# An antibody Fv at the surface of a HicB-like antitoxin

The starting design is an antibody Fv that sits across the strands and a helix of its target, a bacterial HicB-like antitoxin domain-containing protein.

Target: MAKQRKLHVLEYELAVKVNKDPSGGFVAKSLVWKDCYAQGDTIDEVTNEIASVAASLIELYKEEGLTIPLKEKKTSKAIFRIPVYTS

Starting design: VH: EVQLVQSGAEVKKPGESLKISCKGSGYRFAFFLIGWVRQMPGKGLEWMGIIRPITSKTRYSPSFQGQVTISADKSITTAYLQWSSLKASDTAMYYCARGSGGTSYDDSFLWGQGTLVTVSS VL: DIVMTQTPLSSPVTLGQPASISCRSSQSLVDSDGKTYLSWLQQRPGQPPRLLIYEASNRASGVPDRFSGSGAGTDFTLKISRVEAEDVGVYYCMQNSLFTWTFGGGTKVEIK

Predicted complex (target, then binder):
Amino acid sequence: MAKQRKLHVLEYELAVKVNKDPSGGFVAKSLVWKDCYAQGDTIDEVTNEIASVAASLIELYKEEGLTIPLKEKKTSKAIFRIPVYTS
Amino acid sequence: EVQLVQSGAEVKKPGESLKISCKGSGYRFAFFLIGWVRQMPGKGLEWMGIIRPITSKTRYSPSFQGQVTISADKSITTAYLQWSSLKASDTAMYYCARGSGGTSYDDSFLWGQGTLVTVSS
Amino acid sequence: DIVMTQTPLSSPVTLGQPASISCRSSQSLVDSDGKTYLSWLQQRPGQPPRLLIYEASNRASGVPDRFSGSGAGTDFTLKISRVEAEDVGVYYCMQNSLFTWTFGGGTKVEIK
Repeated sequence: MAKQRKLHVLEYELAVKVNKDPSGGFVAKSLVWKDCYAQGDTIDEVTNEIASVAASLIELYKEEGLTIPLKEKKTSKAIFRIPVYTS
Repeated sequence: EVQLVQSGAEVKKPGESLKISCKGSGYRFAFFLIGWVRQMPGKGLEWMGIIRPITSKTRYSPSFQGQVTISADKSITTAYLQWSSLKASDTAMYYCARGSGGTSYDDSFLWGQGTLVTVSS
Repeated sequence: DIVMTQTPLSSPVTLGQPASISCRSSQSLVDSDGKTYLSWLQQRPGQPPRLLIYEASNRASGVPDRFSGSGAGTDFTLKISRVEAEDVGVYYCMQNSLFTWTFGGGTKVEIK
């Protein structure tokens, strides 16, 4: 029985489906992002894992110039951030 | 050119440690699982486990849990298979393979050339 | 745990004649997305395995059309319509769910 969930990963919404895996544990898959999937032994573990995978994929897609197939979160107010430069 | 290149053949004695490598090139390494497969002389293929390089999360076949360590370093696009103490029964050919995961693109099942490990007194 | 059973263990075949290899899984290989995670591999003597068929019936790039895969659920077949000398080797079915892999025991195809 699949359950759908919405997660917040960085500035994006991530919709996922969680199913039991026939070989044990749980598999989470993004509804739209085929590279975004994960496995865990519990629902909490797989939820945390797919969020971590998504964060890393977002970073890599941005570095590679690829389009991220997720909706950005709606912003209720502007947030100004001071750049941090490392040297 | 998409490829997996494994480290060279090893001749070892029982009790020694060993770490063999599998370097992926020509593709986005972090996007794909890497699996390790054993083939004992004259025998079939046995799945040992997999790693997800982007998070370093592993899953082992029950037969190999606690027997080997799978790791990866995505900064150099390399996965590893490691023994802390080799046994003569570890003599085999070891393959790495890029898994097809949840994607519809099957070029994800790409095999390395194999690493022969010989463990004898 | 999924068990993959391959038959026959050995398939001696006359050049130019067909070969048929069966694979049965202990559980359905159709996942929640409707995909069938069944692959066929070829291992020629002294070589690493190579992918022939993915998702039960799709030929991998560069695989001749004399190789075909069929089946659904738990019962799968690899056919070689006309065996050539280069087809000698061991063929494996493989279930390849996202995070576990299981191989069949292998079928040796040889020329008699």

All structures and binding outcomes here are predictions from modeled complexes, not measurements. Numbering runs sequentially along each chain. Binder residues are marked VH or VL, and unmarked residues belong to the target.

VH Phe31 and VH Ile54 cover the helix around Leu57, while VH Arg52, VH Arg59 and VL Phe99 meet the strand running from Tyr37 to Gln39. VL Asp31 and VL Asp33 pair with Lys29. Each round is compared with the parent, the best design so far.

## CDR-H2 along the helix and strands

Round 1. If the binder is edited by VH T55S, it is predicted to bind about as strongly. Serine lacks threonine's methyl group and trades packing on Val53 for a hydrogen bond to Glu49, apparently an even exchange. The parent stays.

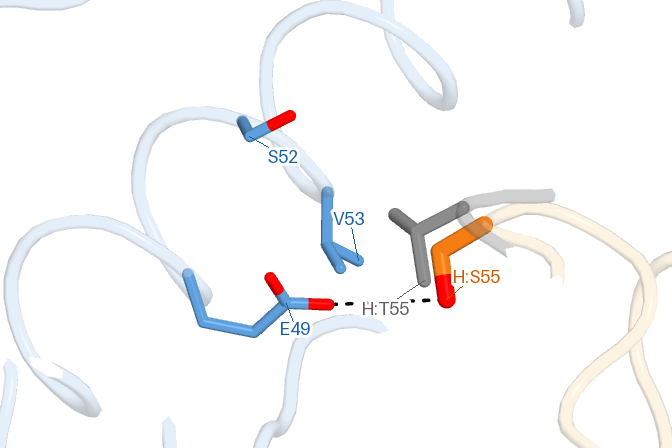
VH T55S beside Glu49, Ser52 and Val53, with the old side chain gray, the new one orange and target residues blue. Here and below, any dashes link polar atoms that lie close in one sampled model; a bond that most other predictions lack is treated as absent in the text.

Round 2. Taken alone, VH I54S is expected to bind less tightly than the parent. Isoleucine rests against Ser56 and Leu57, whereas the small, polar serine finds no lasting partner. Lost helix packing is the likely cost, and isoleucine is kept.

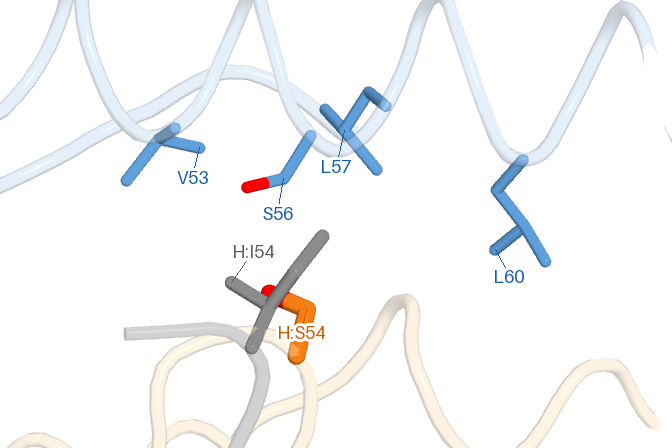
VH I54S beside Val53, Ser56, Leu57 and Leu60.

Round 3. If we introduce VH R52S, VH R59E and VL D31Y, we see far looser predicted binding. In the parent, VH Arg52 hydrogen-bonds to the backbone of Asp35 and Tyr37, VH Arg59 pairs with Asp21, and VL Asp31 pairs with Lys29. The variant cannot be placed reliably, so its contacts are unknown. Glutamate might repel Asp21, but no single change can be blamed. All are dropped.

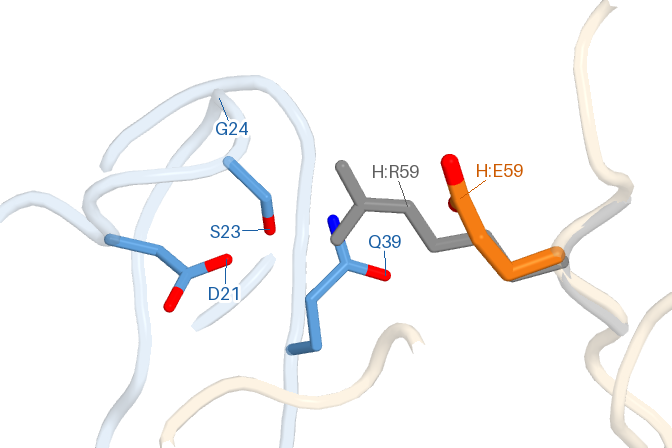
VH R59E, laid onto the parent's pose, with Asp21, Ser23, Gly24 and Gln39.

Round 4. Edited by VH R52L, VH I54T and VL S97H, the binder is predicted to bind less strongly. VH Leu52 still lies against Tyr37, but its hydrocarbon side chain cannot make arginine's hydrogen bonds. VH Thr54 meets Val53 instead of Ser56 and Leu57, and VL His97 loses a faint touch on Ser23. Either VH loss could matter, and the set is discarded.

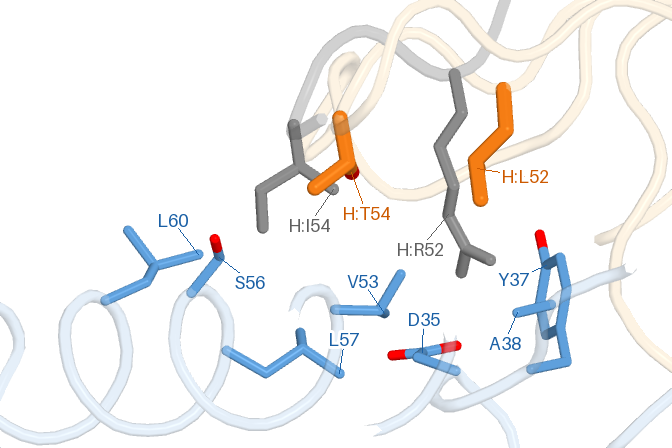
VH R52L and VH I54T with Asp35, Tyr37, Val53, Ser56 and Leu57.

Round 5. The variant combining VH K57S, VH R59H and VL D31Q is expected to bind less tightly. VH Ser57 hydrogen-bonds to Glu49 in place of the Gln39 backbone. VH His59 only grazes Gln39, and VL Gln31 only grazes Lys29. Losing their salt bridges to Asp21 and Lys29 plausibly explains the decline, and the parent stands.

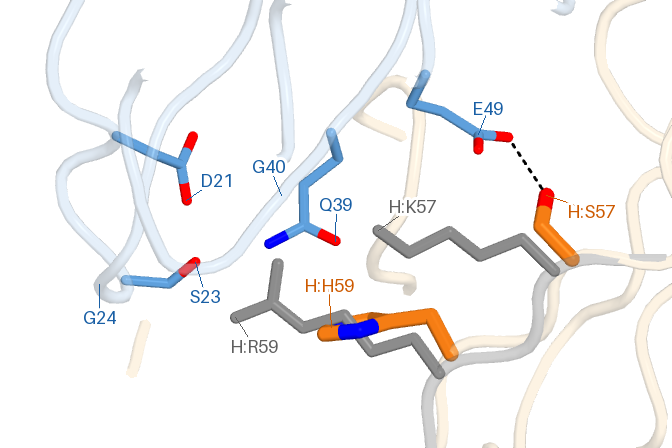
VH R59H and VH K57S with Asp21, Gly24, Gln39 and Glu49.

## The VL loops around Lys29

Round 6. Introducing VL L98R gives looser modeled binding. Leucine packs against Lys29 and Tyr37, but arginine settles on nothing, perhaps because its positive charge is unwelcome near the lysine. VH Ile54 also loses Leu57. Leucine stays.

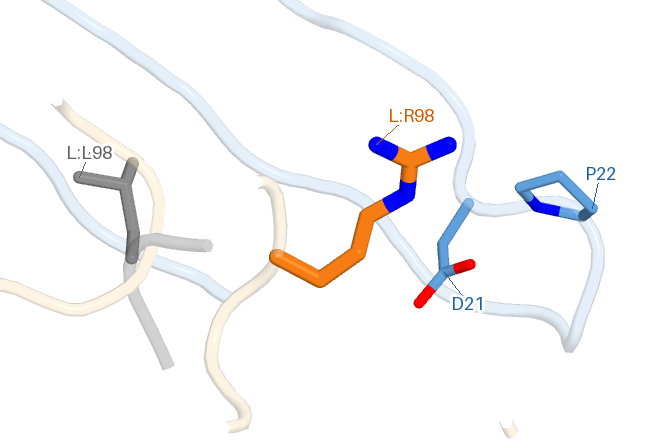
VL L98R with Asp21 and Pro22, the parent laid onto the variant's pose.

Round 7. With VH T55L, VH K57N and VL D33W, the binder is predicted to bind less strongly. VH Leu55 adds packing on Ser52, while VH Asn57 exchanges the Gln39 backbone bond for one to Glu49. VL Trp33 leans on Lys29 where aspartate offers a salt bridge. The added packing seems not to repay the polar losses, and none of the changes is kept.

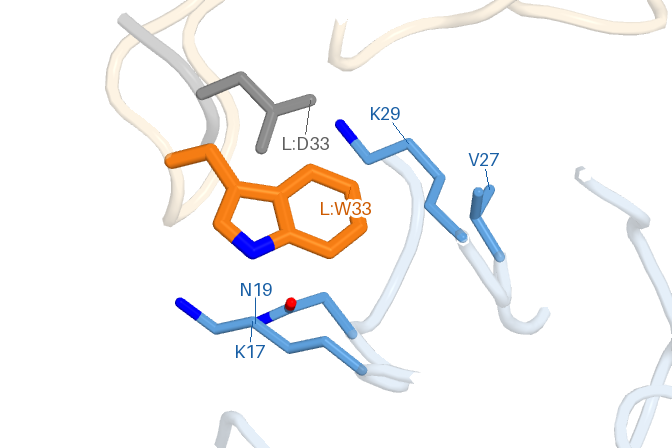
VL D33W with Lys17, Asn19, Val27 and Lys29.

Round 8. Taken together, VH R28H, VH L33V and VL S32D are expected to leave binding about as tight. VL Asp32 keeps the hydrogen bond to Asn19 and adds salt bridges to Lys17 and Lys29. VH His28 replaces the Glu64 salt bridge with a hydrogen bond and loses Leu66. VH Val33, like leucine, only brushes Tyr37. Gains and losses may cancel, and the parent remains.

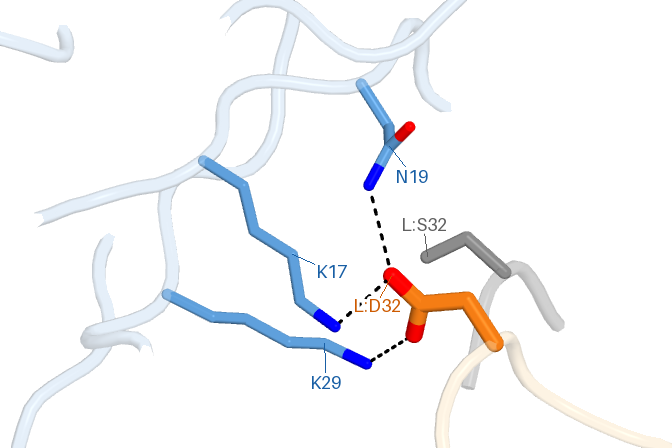
VL S32D with Lys17, Asn19 and Lys29.

## The helix and the Tyr37 strand

Round 9. If we introduce VH R28I, VH F31L and VH G102R, we see tighter predicted binding. VH Arg102 reaches Asp21 for a salt bridge, whereas glycine hardly meets the target. VH Ile28 gives up the Glu64 salt bridge and rests on Leu60 and Glu64. VH Leu31 keeps Leu60 and gains Asp35, but leaves Leu57, Tyr61 and Leu66. The new charge pair or the repacking could be responsible, and this round cannot separate them. All three changes enter the new parent.

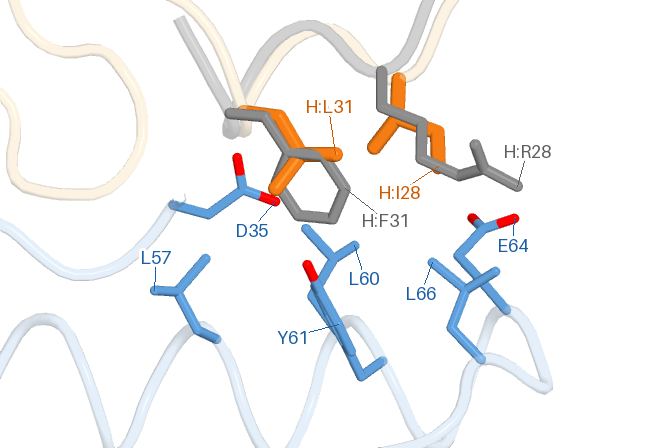
VH F31L and VH R28I with Asp35, Leu57, Leu60, Tyr61, Glu64 and Leu66.

Round 10. Edited by VH I54N, VH T55N and VL L98V, this parent is predicted to bind about as strongly. VH Asn54 only skims Ser56 and Leu57, but VH Asn55 gains a hydrogen bond to Glu49. VL Val98 keeps Val27 and Tyr37 and adds Lys29. Weaker helix packing may therefore be offset elsewhere. The changes are not carried forward.

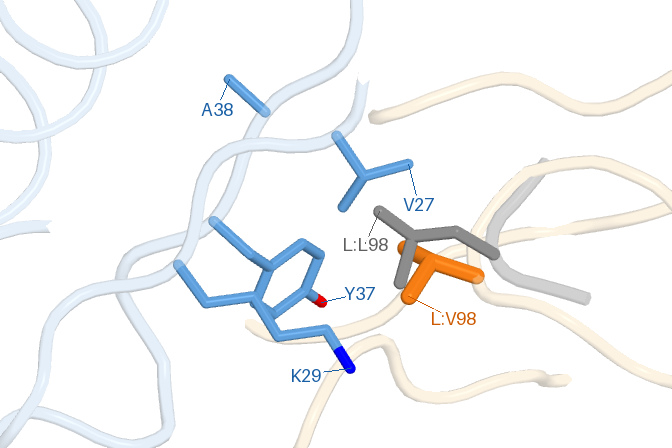
VL L98V with Val27, Lys29, Tyr37 and Ala38.

Round 11. Taken alone, VH R52Q is expected to bind more tightly than the parent. Glutamine keeps both the packing on Tyr37 and the hydrogen bond to its backbone, while releasing Asp35 and Val53. Nearby, the VH Leu31 backbone gains a hydrogen bond to Tyr37, VH Ile54 reaches Val53, and VH Lys57 settles against Gln39. A shorter side chain that still donates a hydrogen bond may let its neighbors sit closer. This variant becomes the parent.

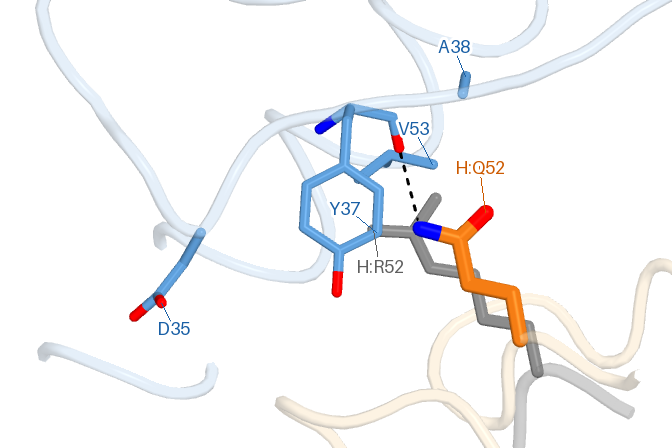
VH R52Q with Asp35, Tyr37, Ala38 and Val53.

## Across the strands, from Lys17 to Gln39

Round 12. Introducing VL S32D by itself gives steady modeled binding. Aspartate again keeps serine's bond to Asn19 and adds salt bridges to Lys17 and Lys29, while VH Ile54 loses Val53. The charge pairs may only just repay the cost of shedding water. Serine is retained.

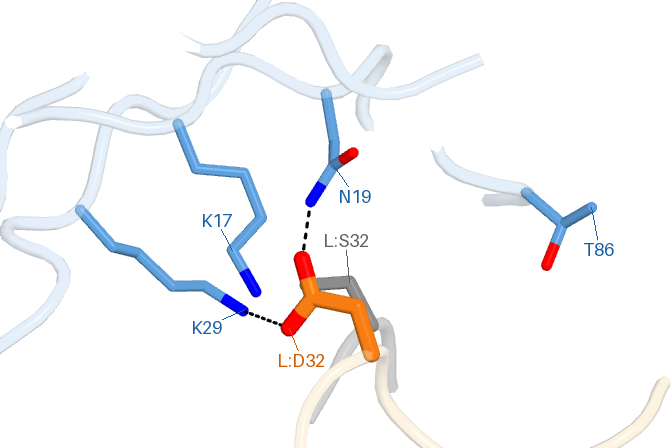
VL S32D with Lys17, Asn19, Lys29 and Thr86.

Round 13. If the binder is edited by VH L33F, it is predicted to bind far less strongly. Both side chains contact Tyr37, so that contact alone does not explain the drop. Elsewhere, VH Ile54 loses its packing on Val53, VH Lys57 on Glu49, and VL Ile2 on Pro22. The larger ring may push the Fv out of position. Leucine stays.

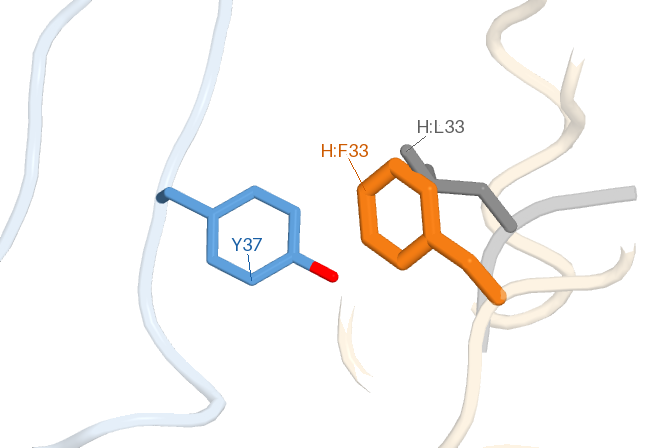
VH L33F beside Tyr37.

Round 14. The variant with VH L33V, VH T58M and VH R59L is expected to bind far less tightly. VH Val33 scarcely reaches Tyr37, and VH Met58 loses its backbone's hydrogen bond to Gln39. VH Leu59 forfeits the Asp21 salt bridge and the bonds to the Ser23 and Gly24 backbone. Arginine's removal is a likely contributor, though it is not isolated here. The set is rejected.

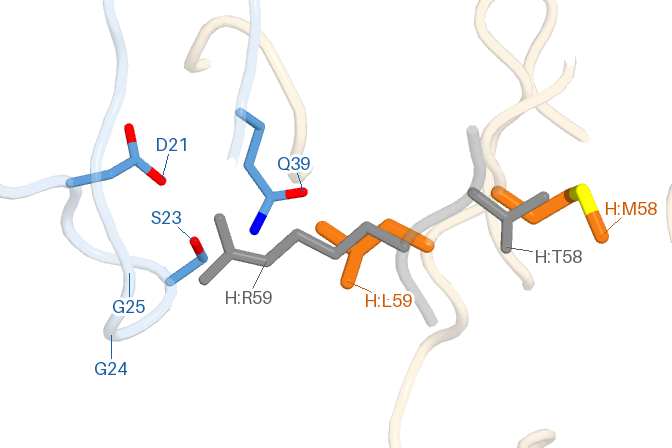
VH R59L and VH T58M with Asp21, Ser23, Gly24 and Gln39.

Round 15. If we introduce VH T103S, predicted binding holds about steady. Threonine lightly touches Lys34, Asp35 and Tyr37, while serine forms a hydrogen bond to Asp35 that brings no clear benefit. The parent is kept.

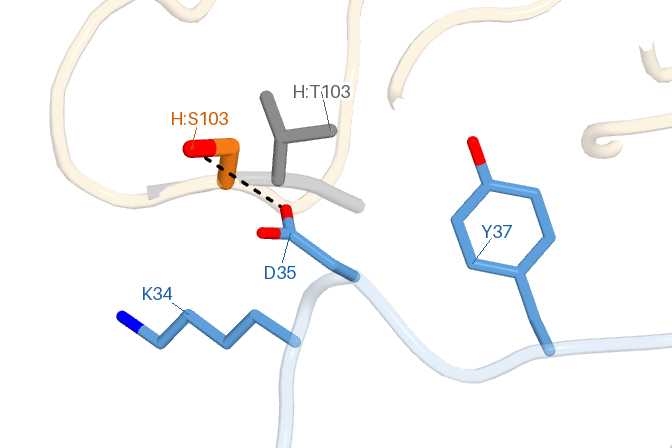
VH T103S with Lys34, Asp35 and Tyr37.

## The whole interface

The best design comes from round 11 and carries VH R28I, VH F31L, VH R52Q and VH G102R. It is predicted to bind far more tightly than the start, with a confidently modeled interface.

Final design: VH: EVQLVQSGAEVKKPGESLKISCKGSGYIFALFLIGWVRQMPGKGLEWMGIIQPITSKTRYSPSFQGQVTISADKSITTAYLQWSSLKASDTAMYYCARGSGRTSYDDSFLWGQGTLVTVSS VL: DIVMTQTPLSSPVTLGQPASISCRSSQSLVDSDGKTYLSWLQQRPGQPPRLLIYEASNRASGVPDRFSGSGAGTDFTLKISRVEAEDVGVYYCMQNSLFTWTFGGGTKVEIK

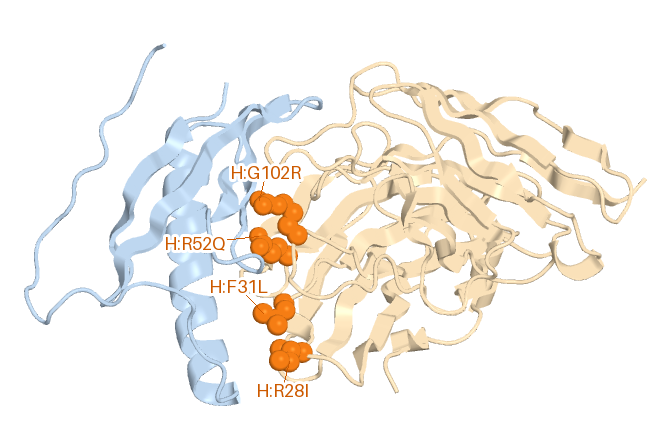
The final complex, with the target pale blue, the binder pale orange and side chains that differ from the start as orange spheres.

The predictions favor a binder that surrounds Tyr37 with nonpolar side chains, here VH Leu33, VL Leu98 and VL Phe99, and bonds to its backbone through a compact donor, VH Gln52. Along the helix, they favor aliphatic packing from VH Ile28, VH Leu31 and VH Ile54. The first two are supported only as a group with VH Arg102, whose role is uncertain because it ends up against the like-charged Lys29, no longer paired with Asp21.

They also favor keeping positive VH Arg59 opposite Asp21 and negative VL Asp31 opposite Lys29. Every variant replacing either fares worse, although always alongside other changes. The choices to avoid are a bulky ring at VH 33, arginine at VL 98 and an uncompensated loss of packing at VH 54. Extra polar contacts from VL 32 or VH 103 bring no clear predicted gain.